# Side-chain swaps in a minibinder against an AMP-dependent synthetase/ligase domain

The target is an AMP-dependent synthetase/ligase domain-containing protein from Antrihabitans stalactiti.

Target sequence: MTTTTIQTQTAASFITTLTDASDIALPVELELWTNRLARLLMSLGAREGAPVAMVLTASVESLVSRSAITKTGATVVHGDSVAGQTIKVGVTTKSHRPALSNDIDWLLLDDLSTVRRYMTSSDAPVTAVERAQAA

Starting binder sequence: MERYGLSEEEVEELLKELEEGKEEYGLSAEGPFEEEFKVELLYQARKDPEFLKRQRERYREFVKGEGELEEYFEKLFDFFERLVKRRR

Backbone model:
């Protein structure tokens, strides 16, 4: 494996960029989770320029969800409303769901149907072709 | 049955230590990923004393400016550093 210098890359694109092979074990696991979730989000309408709601307590799940939304090209919105915009897709959990808008198609990370769909999604890197087709 | 070279008993012990420390640090999980992440992090940190330091720096930079995420990951790594120190 070739060592890659990462000092010049921007933070916004950095999570998906390979660095040193010796440092990959744990970031690779997050990357795989993120790739699967991003595909599920794209299947629900997440794409370049679309707002995607995120209502999660700060956690590993919120980190993975934010990264997945970013991979689709979508914009993270904290909460279930933004003035002047219609939000159609969101990520949350069962405990938060009752207080949230019914107009948003919510992925519940701790729901069995979501887990089942997530586990059947590919964990391969999201390609530019896939993102373009969703848009 | 075994995960990353750990026996079922070793995994149970790690999970017990994680559970005992959650209350002290206020760490909570909202889904299925966090337990796997924590177990893997501890396993690797025990094998390589410098691993935890490298991961702390990486996540600190990744969540820089993210308020609650910064706070969460600082607490998480403080907790893990104490667990690793205790086991030495």
């Amino acid at each position: 494996m070739t060592t890659t210098t990462i000092q010049t890359q921007t933070a916004a694109s950095f999570i998906t960029t390979l660095t040193d092979a010796s440092d990959i074990a744990l970031p690779v696991e997050l990357e795989l989770w993120t790739n699967r979730l991003a595909r599920l989000l794209m299947s629900l309408g997440a794409r370049e320029g679309a707002p995607v709601a995120m209502v999660l307590t700060a956690s590993v799940e919120s980190l993975v969800s934010r990264s997945a939304i970013t991979k689709t090209g979508a914009t993270v919105v904290h909460g279930d409303s933004v003035a002047g915009q219609t939000i159609k897709v969101g990520v949350t959990t069962k405990s938060h769901r009752p207080a949230l808008s019914n107009d948003i198609d919510w992925l519940l990370l701790d729901d069995l149907s979501t887990v089942r769909r997530y586990m059947t999604s590919s964990d391969a890197p999201v390609t530019a072709v896939e993102r373009a087709q969703a848009a | 049955m075994e995960r990353y070279g750990l026996s079922e008993e070793e995994v149970e012990e790690l999970l017990k230590e994680l559970e005992e420390g959650k209350e002290e640090y206020g760490l909570s999980a909202e889904g299925p990923f966090e337990e796997e992440f924590k177990v893997e992090l501890l396993y690797q940190a025990r094998k390589d004393p410098e691993f935890l330091k490298r991961q702390r720096e990486r996540y600190r930079e990744f969540v820089k400016g993210e308020g609650e995420l910064e706070e969460y990951f600082e607490k998480l790594f403080d907790f893990f550093e104490r667990l690793v120190k205790r086991r030495r």

All structures and binding outcomes here are computer predictions, not measurements.

Mutant 1. The binder receives Leu6Tyr, Leu14Glu and Glu36Arg. Neither leucine holds a steady contact, while Glu36, in helix 2, rests against target Trp33. The mutant ranks better and becomes the parent sequence. In a shifted pose, Tyr6 lies against target Arg36 and Met119 and forms a backbone hydrogen bond with the latter, which Glu14 also touches. Binder Arg36 keeps the Trp33 contact and pairs with target Glu29, and binder Glu12 now pairs with target Arg116. Added burial and matched charges probably share the credit.

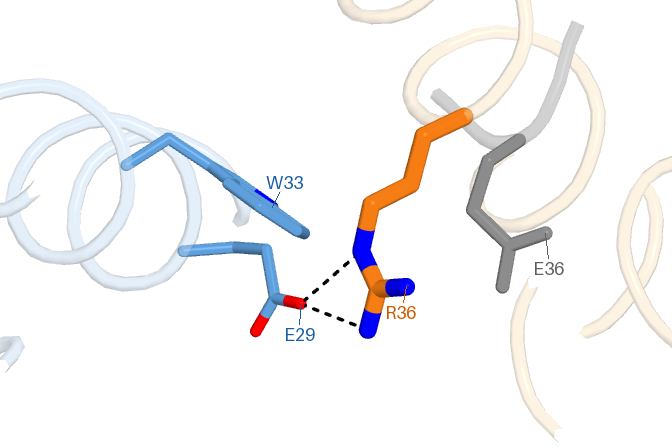
Glu36Arg beside target Glu29 and Trp33, with the old side chain gray, the new one orange and target residues blue. Dashes in these pictures mark polar contacts in a single prediction; the text follows the consensus of the predictions, so the two can differ.

Mutant 2. Glu2Ile, Glu12His and Glu30Ala replace two loop residues that only graze the target and remove the helix 1 salt bridge to target Arg116. This combination ranks far worse and cannot be placed reliably. Losing the charge pair may contribute.

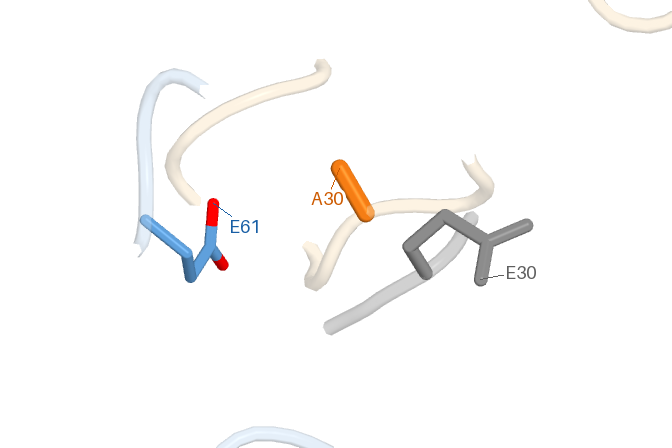
Glu30Ala near target Glu61.

Mutant 3. Leu42Ala and Gln44Arg in helix 2 accompany Arg88Gln at the C-terminus. None of the old residues steadily touches the target. The result ranks far better, and all three swaps enter the parent sequence. The new side chains also stay clear of the target, so contacts do not explain the gain.

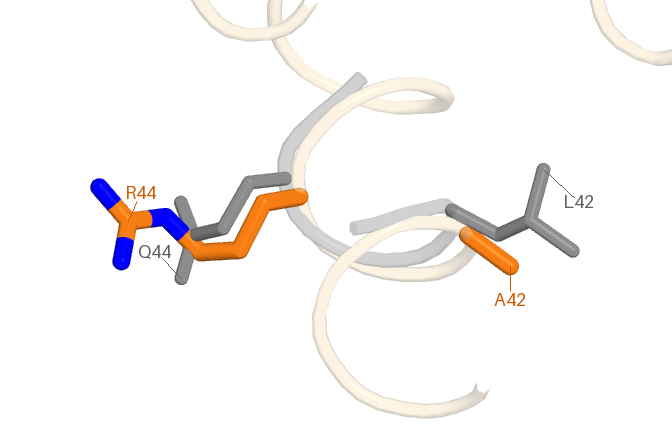
Gln44Arg and Leu42Ala, with no target residue close enough to draw.

Mutant 4. The swaps are Arg3Phe, Phe33Val and Glu34Thr. Arg3 makes a backbone hydrogen bond to target Ser122. Phe33 sits among target Trp33, Leu37, Glu61, Val64, Leu109 and Tyr118, and both it and Glu34 hydrogen-bond to Glu61 through their backbones. The mutant ranks far worse, with no dependable pose. Valine is probably too small for this largely hydrophobic pocket.

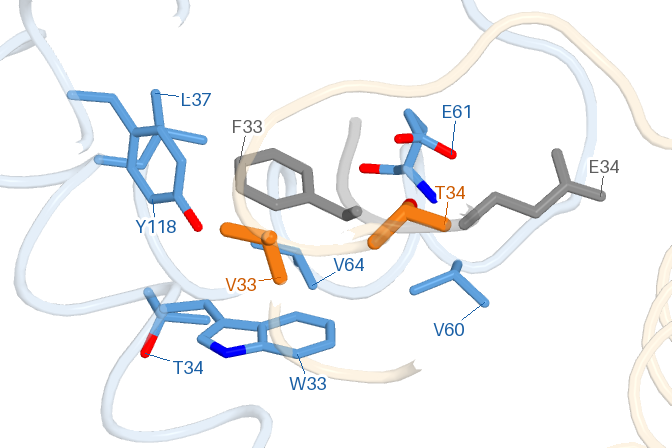
Phe33Val and Glu34Thr, overlaid on the parent pose, near target Trp33, Glu61 and Tyr118.

Mutant 5. Tyr4Glu, Arg36Glu and Glu68Ser alter residues that respectively brush target Ser122, lean on Trp33 and brush Ala58. Together they rank far worse, and the binder's placement is uncertain. Glutamates at 4 and 36 may be unwelcome near target Glu29, which both positions have contacted in earlier designs.

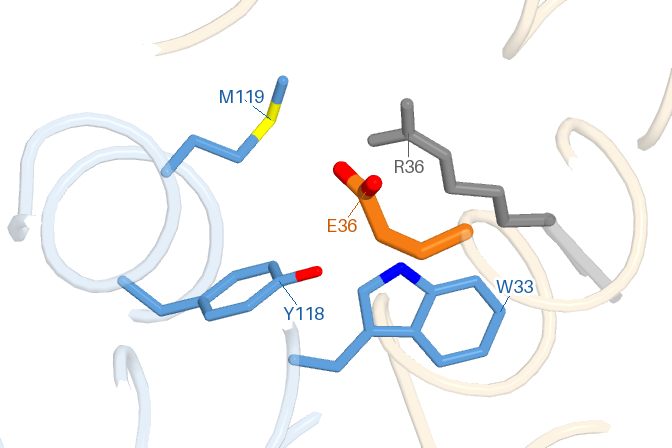
Arg36Glu, overlaid on the parent pose, near target Trp33, Tyr118 and Met119.

Mutant 6. Phe33Ile changes the pocket residue, Tyr59His a helix 3 ring against target Pro27 and Leu30, and Phe73Tyr a helix 4 ring against target Val60 and Leu63. The design ranks far worse and finds no clear position. Likely costs are poorer pocket filling and polar groups on hydrophobic surfaces.

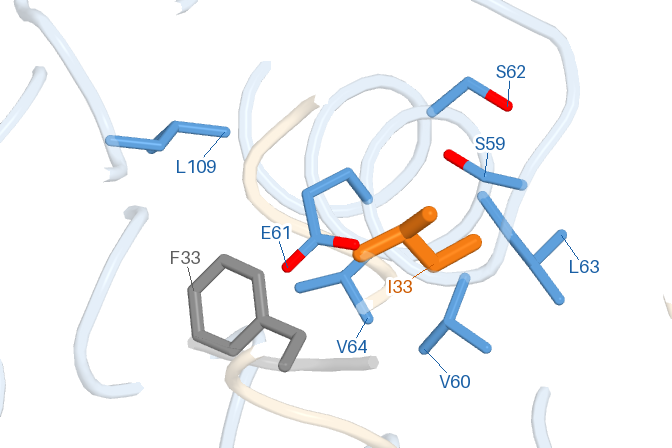
Phe33Ile, overlaid on the parent pose, with target Val60, Glu61, Val64 and Leu109.

Mutant 7. This mutant carries Glu2Asp, Val11Ser and Glu34Leu. Glu2 skims target Asp123, Val11 touches target Met119, and Glu34 lies near the like-charged Glu61. It ranks far worse than the parent sequence. Leu34 meets target Val60 and keeps the backbone bond, but the pose shifts, Asp2 and Ser11 hold no contacts, and Tyr6 loses its hold. Disruption around Met119 seems to outweigh any relief of charge repulsion.

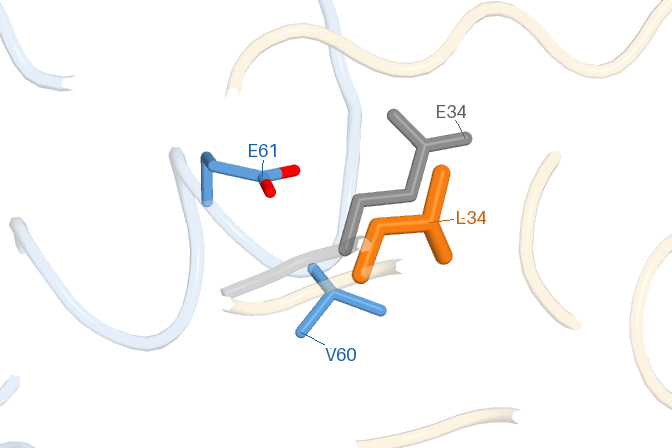
Glu34Leu beside target Val60 and Glu61.

Mutant 8. Phe33Ala and Arg36His change two neighbors of target Trp33, while Tyr72Phe changes a helix 4 residue lying along target Ala58, Ser59 and Val60. The set ranks far worse and adopts a different pose. Ala33 retains only Trp33 and the backbone bond to Glu61, His36 still meets Trp33, and Phe72 loses contact. The emptied pocket is a plausible cause.

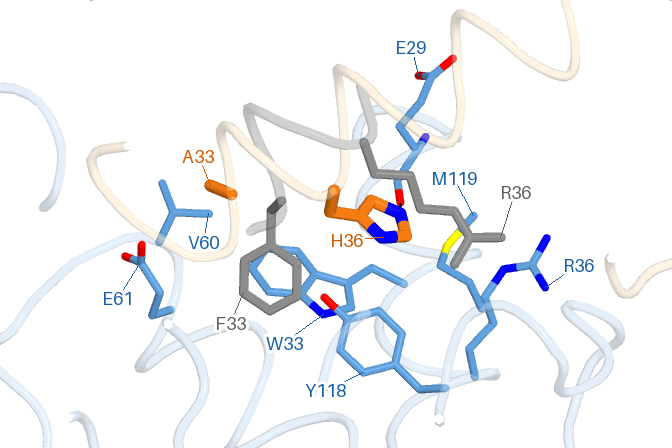
Phe33Ala and Arg36His near target Trp33 and Glu61, with the old binder laid onto the new pose.

Mutant 9. Tyr6Ile, Phe33Ser and Tyr59Phe alter the rings at target Met119, the pocket and Pro27, respectively. The mutant ranks far worse, and its pose is unresolved. Small, polar serine seems a poor pocket filler, though the other swaps may also matter.

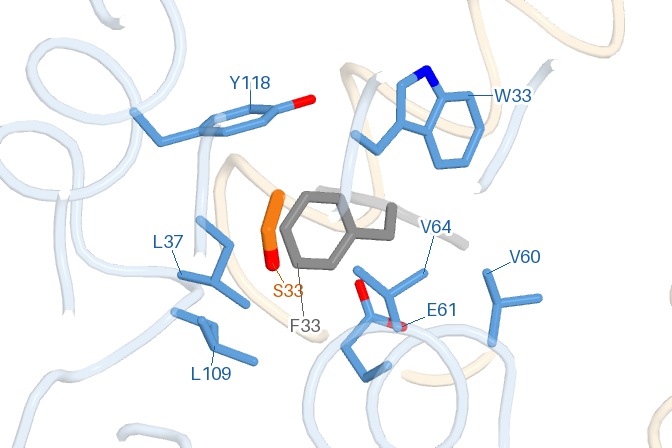
Phe33Ser, overlaid on the parent pose, among target Trp33, Leu37, Val64 and Tyr118.

Mutant 10. Phe33Trp enlarges the pocket residue, Glu68Arg reverses a charge at the fringe of target Ala58, and Phe73Ile replaces the ring against target Val60 and Leu63. These rank far worse, without a trustworthy pose. The pocket may require a particular shape as well as aromatic character.

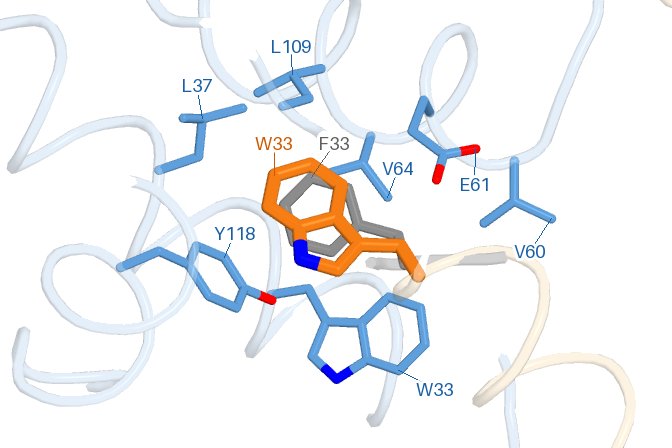
Phe33Trp among target Trp33, Leu37, Val64 and Tyr118.

Mutant 11. Glu8Ile, Glu34Leu and Phe37Arg remove a salt bridge to target Arg116, a charge near Glu61 and a ring against target Trp33 and Val60. The outcome is a design that ranks far worse and has no settled placement. A lost charge pair and an arginine on hydrophobic surface could each be responsible.

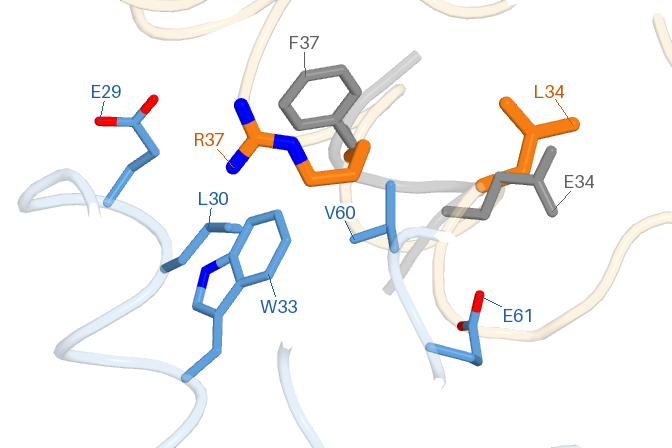
Phe37Arg and Glu34Leu, overlaid on the parent pose, near target Trp33, Val60 and Glu61.

Mutant 12. Gly31Ala adds a methyl group where the loop skirts target Glu61 and Asp110. Phe33Leu and Phe37Trp reshape the rings that meet target Trp33. The mutant ranks far worse and cannot be positioned with confidence. All three side chains are hydrophobic, suggesting a problem of fit or loop geometry.

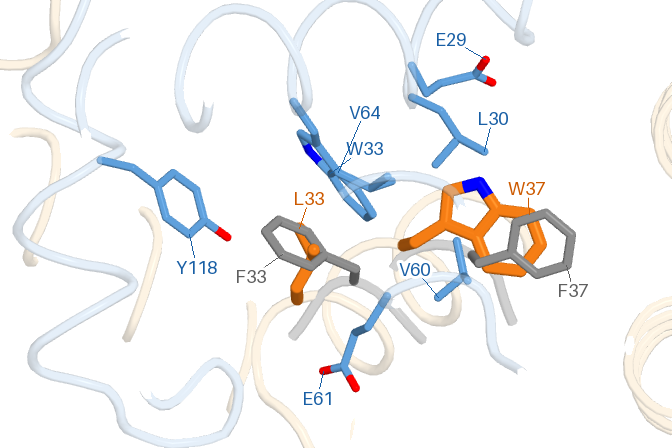
Phe33Leu and Phe37Trp near target Trp33, Val60 and Val64.

Mutant 13. Tyr4Thr and Glu30Ser replace marginal loop contacts, and Tyr72Leu replaces the ring spanning target Ala58 to Val60. This design ranks far worse. The pose shifts, Thr4 makes only glancing contacts, Ser30 makes none, and Leu72 keeps only target Ser59. Reduced coverage of that target segment may contribute.

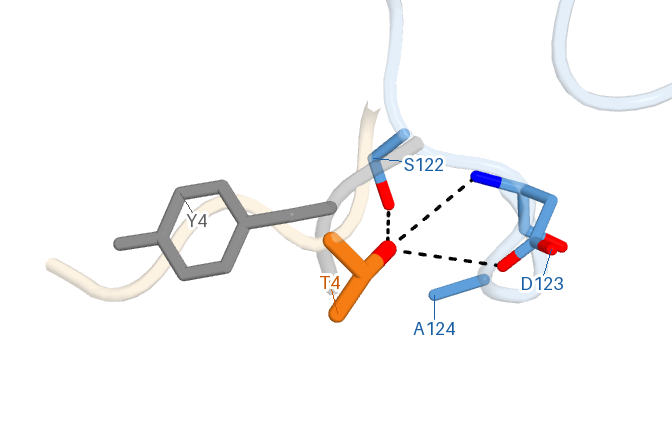
Tyr4Thr near target Ser122, Asp123 and Ala124.

Mutant 14. Arg3Ile, Glu12Gln and Glu34Ala neutralize residues bonded to target Ser122, Arg116 and Glu61, respectively. The mutant ranks far worse, its position left in doubt. Only the Glu12 bond directly needs its side chain, making the lost salt bridge a reasonable suspect.

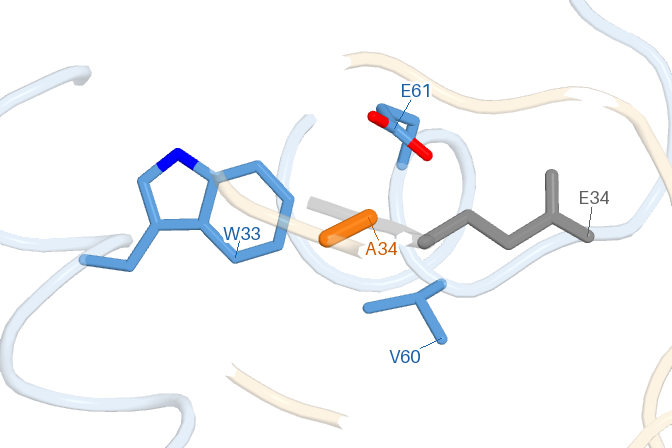
Glu34Ala near target Trp33, Val60 and Glu61.

Mutant 15. The swaps are Tyr6Lys, Pro32Phe and Phe33Ala. Tyr6 covers target Arg36 and Met119, Pro32 touches target Leu109 and Val115, and Phe33 fills the pocket. Ranking far worse, the mutant yields no reliable complex. Lysine may repel target Arg36, and moving the ring one position earlier apparently fails to compensate for Phe33.

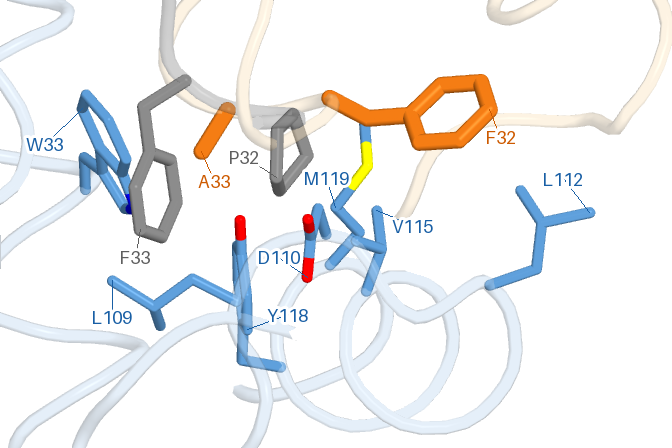
Phe33Ala and Pro32Phe near target Trp33, Leu109, Val115 and Tyr118.

Mutant 16. Glu2Trp and Glu30Tyr replace loop residues that graze target Asp123, and Thr93 and Asp110, respectively. Gln55Lys changes a helix 3 residue without steady contact. The mutant ranks better and becomes the parent sequence. Trp2 lies against target Leu32, Ala124 and Pro125. Tyr30 nestles among target Leu56, Ser59, Glu61 and Thr93, hydrogen-bonding to His96 and the Thr57 backbone, and Lys55 pairs with target Glu29. The rings likely bury surface the glutamates left unused, although no swap is tested alone.

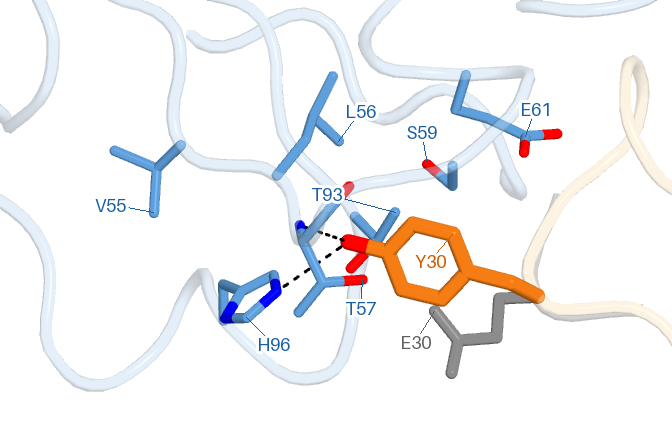
Glu30Tyr among target Leu56, Thr57, Glu61, Thr93 and His96.

Mutant 17. Trp2Lys and Tyr6Ile replace the rings at target Pro125 and Met119, and Phe62His replaces a helix 3 ring covering target Ile24 through Pro27 and Leu63. Against the parent sequence, this ranks far worse. Lys2 and Ile6 lose contact, and the binder's Arg3 and Glu8 lose their bonds. His62 keeps target Leu63 and hydrogen-bonds to the Ala25 backbone, which probably cannot offset the lost burial.

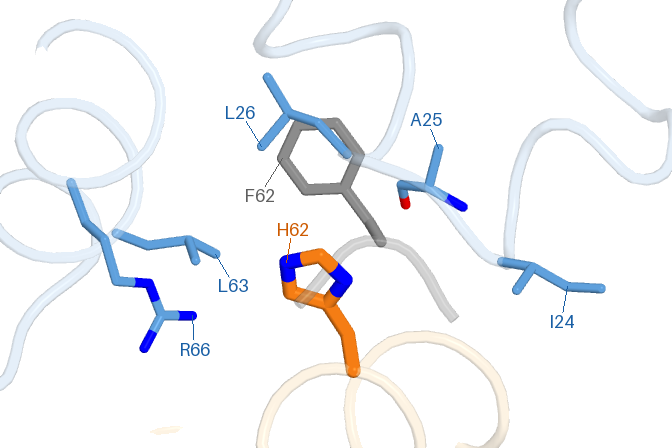
Phe62His near target Ile24, Ala25, Leu26 and Leu63, with the old binder laid onto the new pose.

Mutant 18. Tyr6Ala removes the ring against target Trp33, Arg36 and Met119. Glu34Lys reverses the charge beside target Glu61, and Tyr59Phe deletes a hydroxyl now bonded to target Glu29. The mutant ranks far worse, with no credible pose. Any attraction to Glu61 seems insufficient to cover the two tyrosine losses.

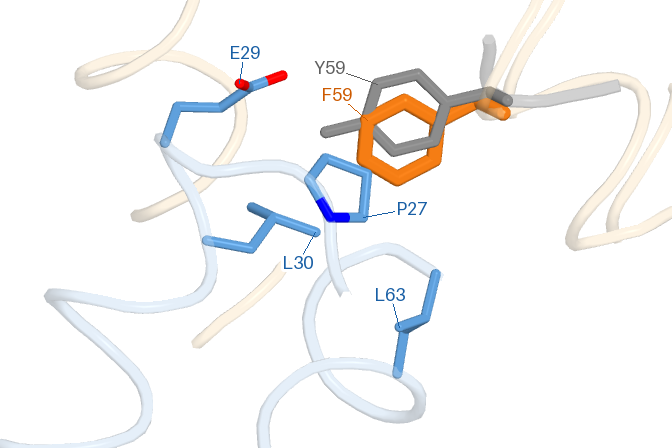
Tyr59Phe, overlaid on the parent pose, near target Pro27, Glu29 and Leu30.

The best design is mutant 16, which also retains the swaps of mutants 1 and 3. It ranks far better than the start, and its interface is predicted with confidence.

Final binder sequence: MWRYGYSEEEVEEELKELEEGKEEYGLSAYGPFEERFKVELAYRARKDPEFLKRKRERYREFVKGEGELEEYFEKLFDFFERLVKRRQ

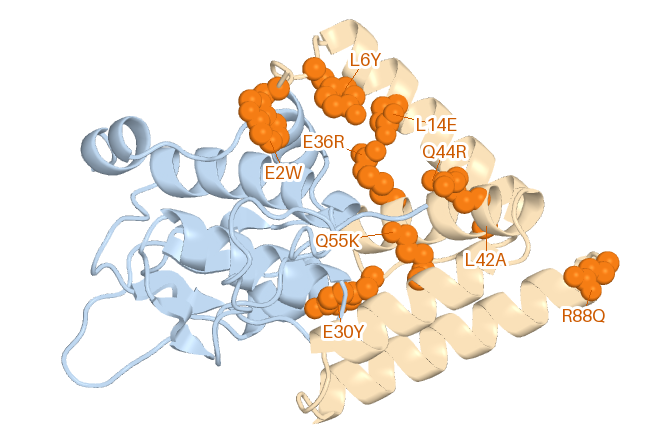
The final complex, with the target pale blue, the binder pale orange and side chains that differ from the start as orange spheres.

The predictions favor a broad aromatic interface, although swaps always come in groups and individual roles remain inferences. Binder Phe33 appears central, filling the pocket lined by target Trp33, Leu37, Val64 and Tyr118; every mutant that replaces it ranks far worse. Tyr6 suits the Met119 surface, Trp2 the Leu32 and Pro125 patch, and Tyr30 the site at Thr57 and His96, where a ring can also hydrogen-bond. Binder Phe37, Tyr59, Phe62, Tyr72 and Phe73 cover the target stretches from Ile24 to Leu30 and Ala58 to Leu63.

Around these rings, the predictions favor complementary charges: binder Glu8 and Glu12 against target Arg116, Lys55 against target Glu29, and Glu66 against target Arg66. They also favor keeping the backbone bonds from binder Gly31, Phe33 and Glu34 to target Glu61, despite the like charge of Glu34. They argue against shrinking the rings or making them more polar, enlarging Phe33, and removing the acidic partners of target Arg116.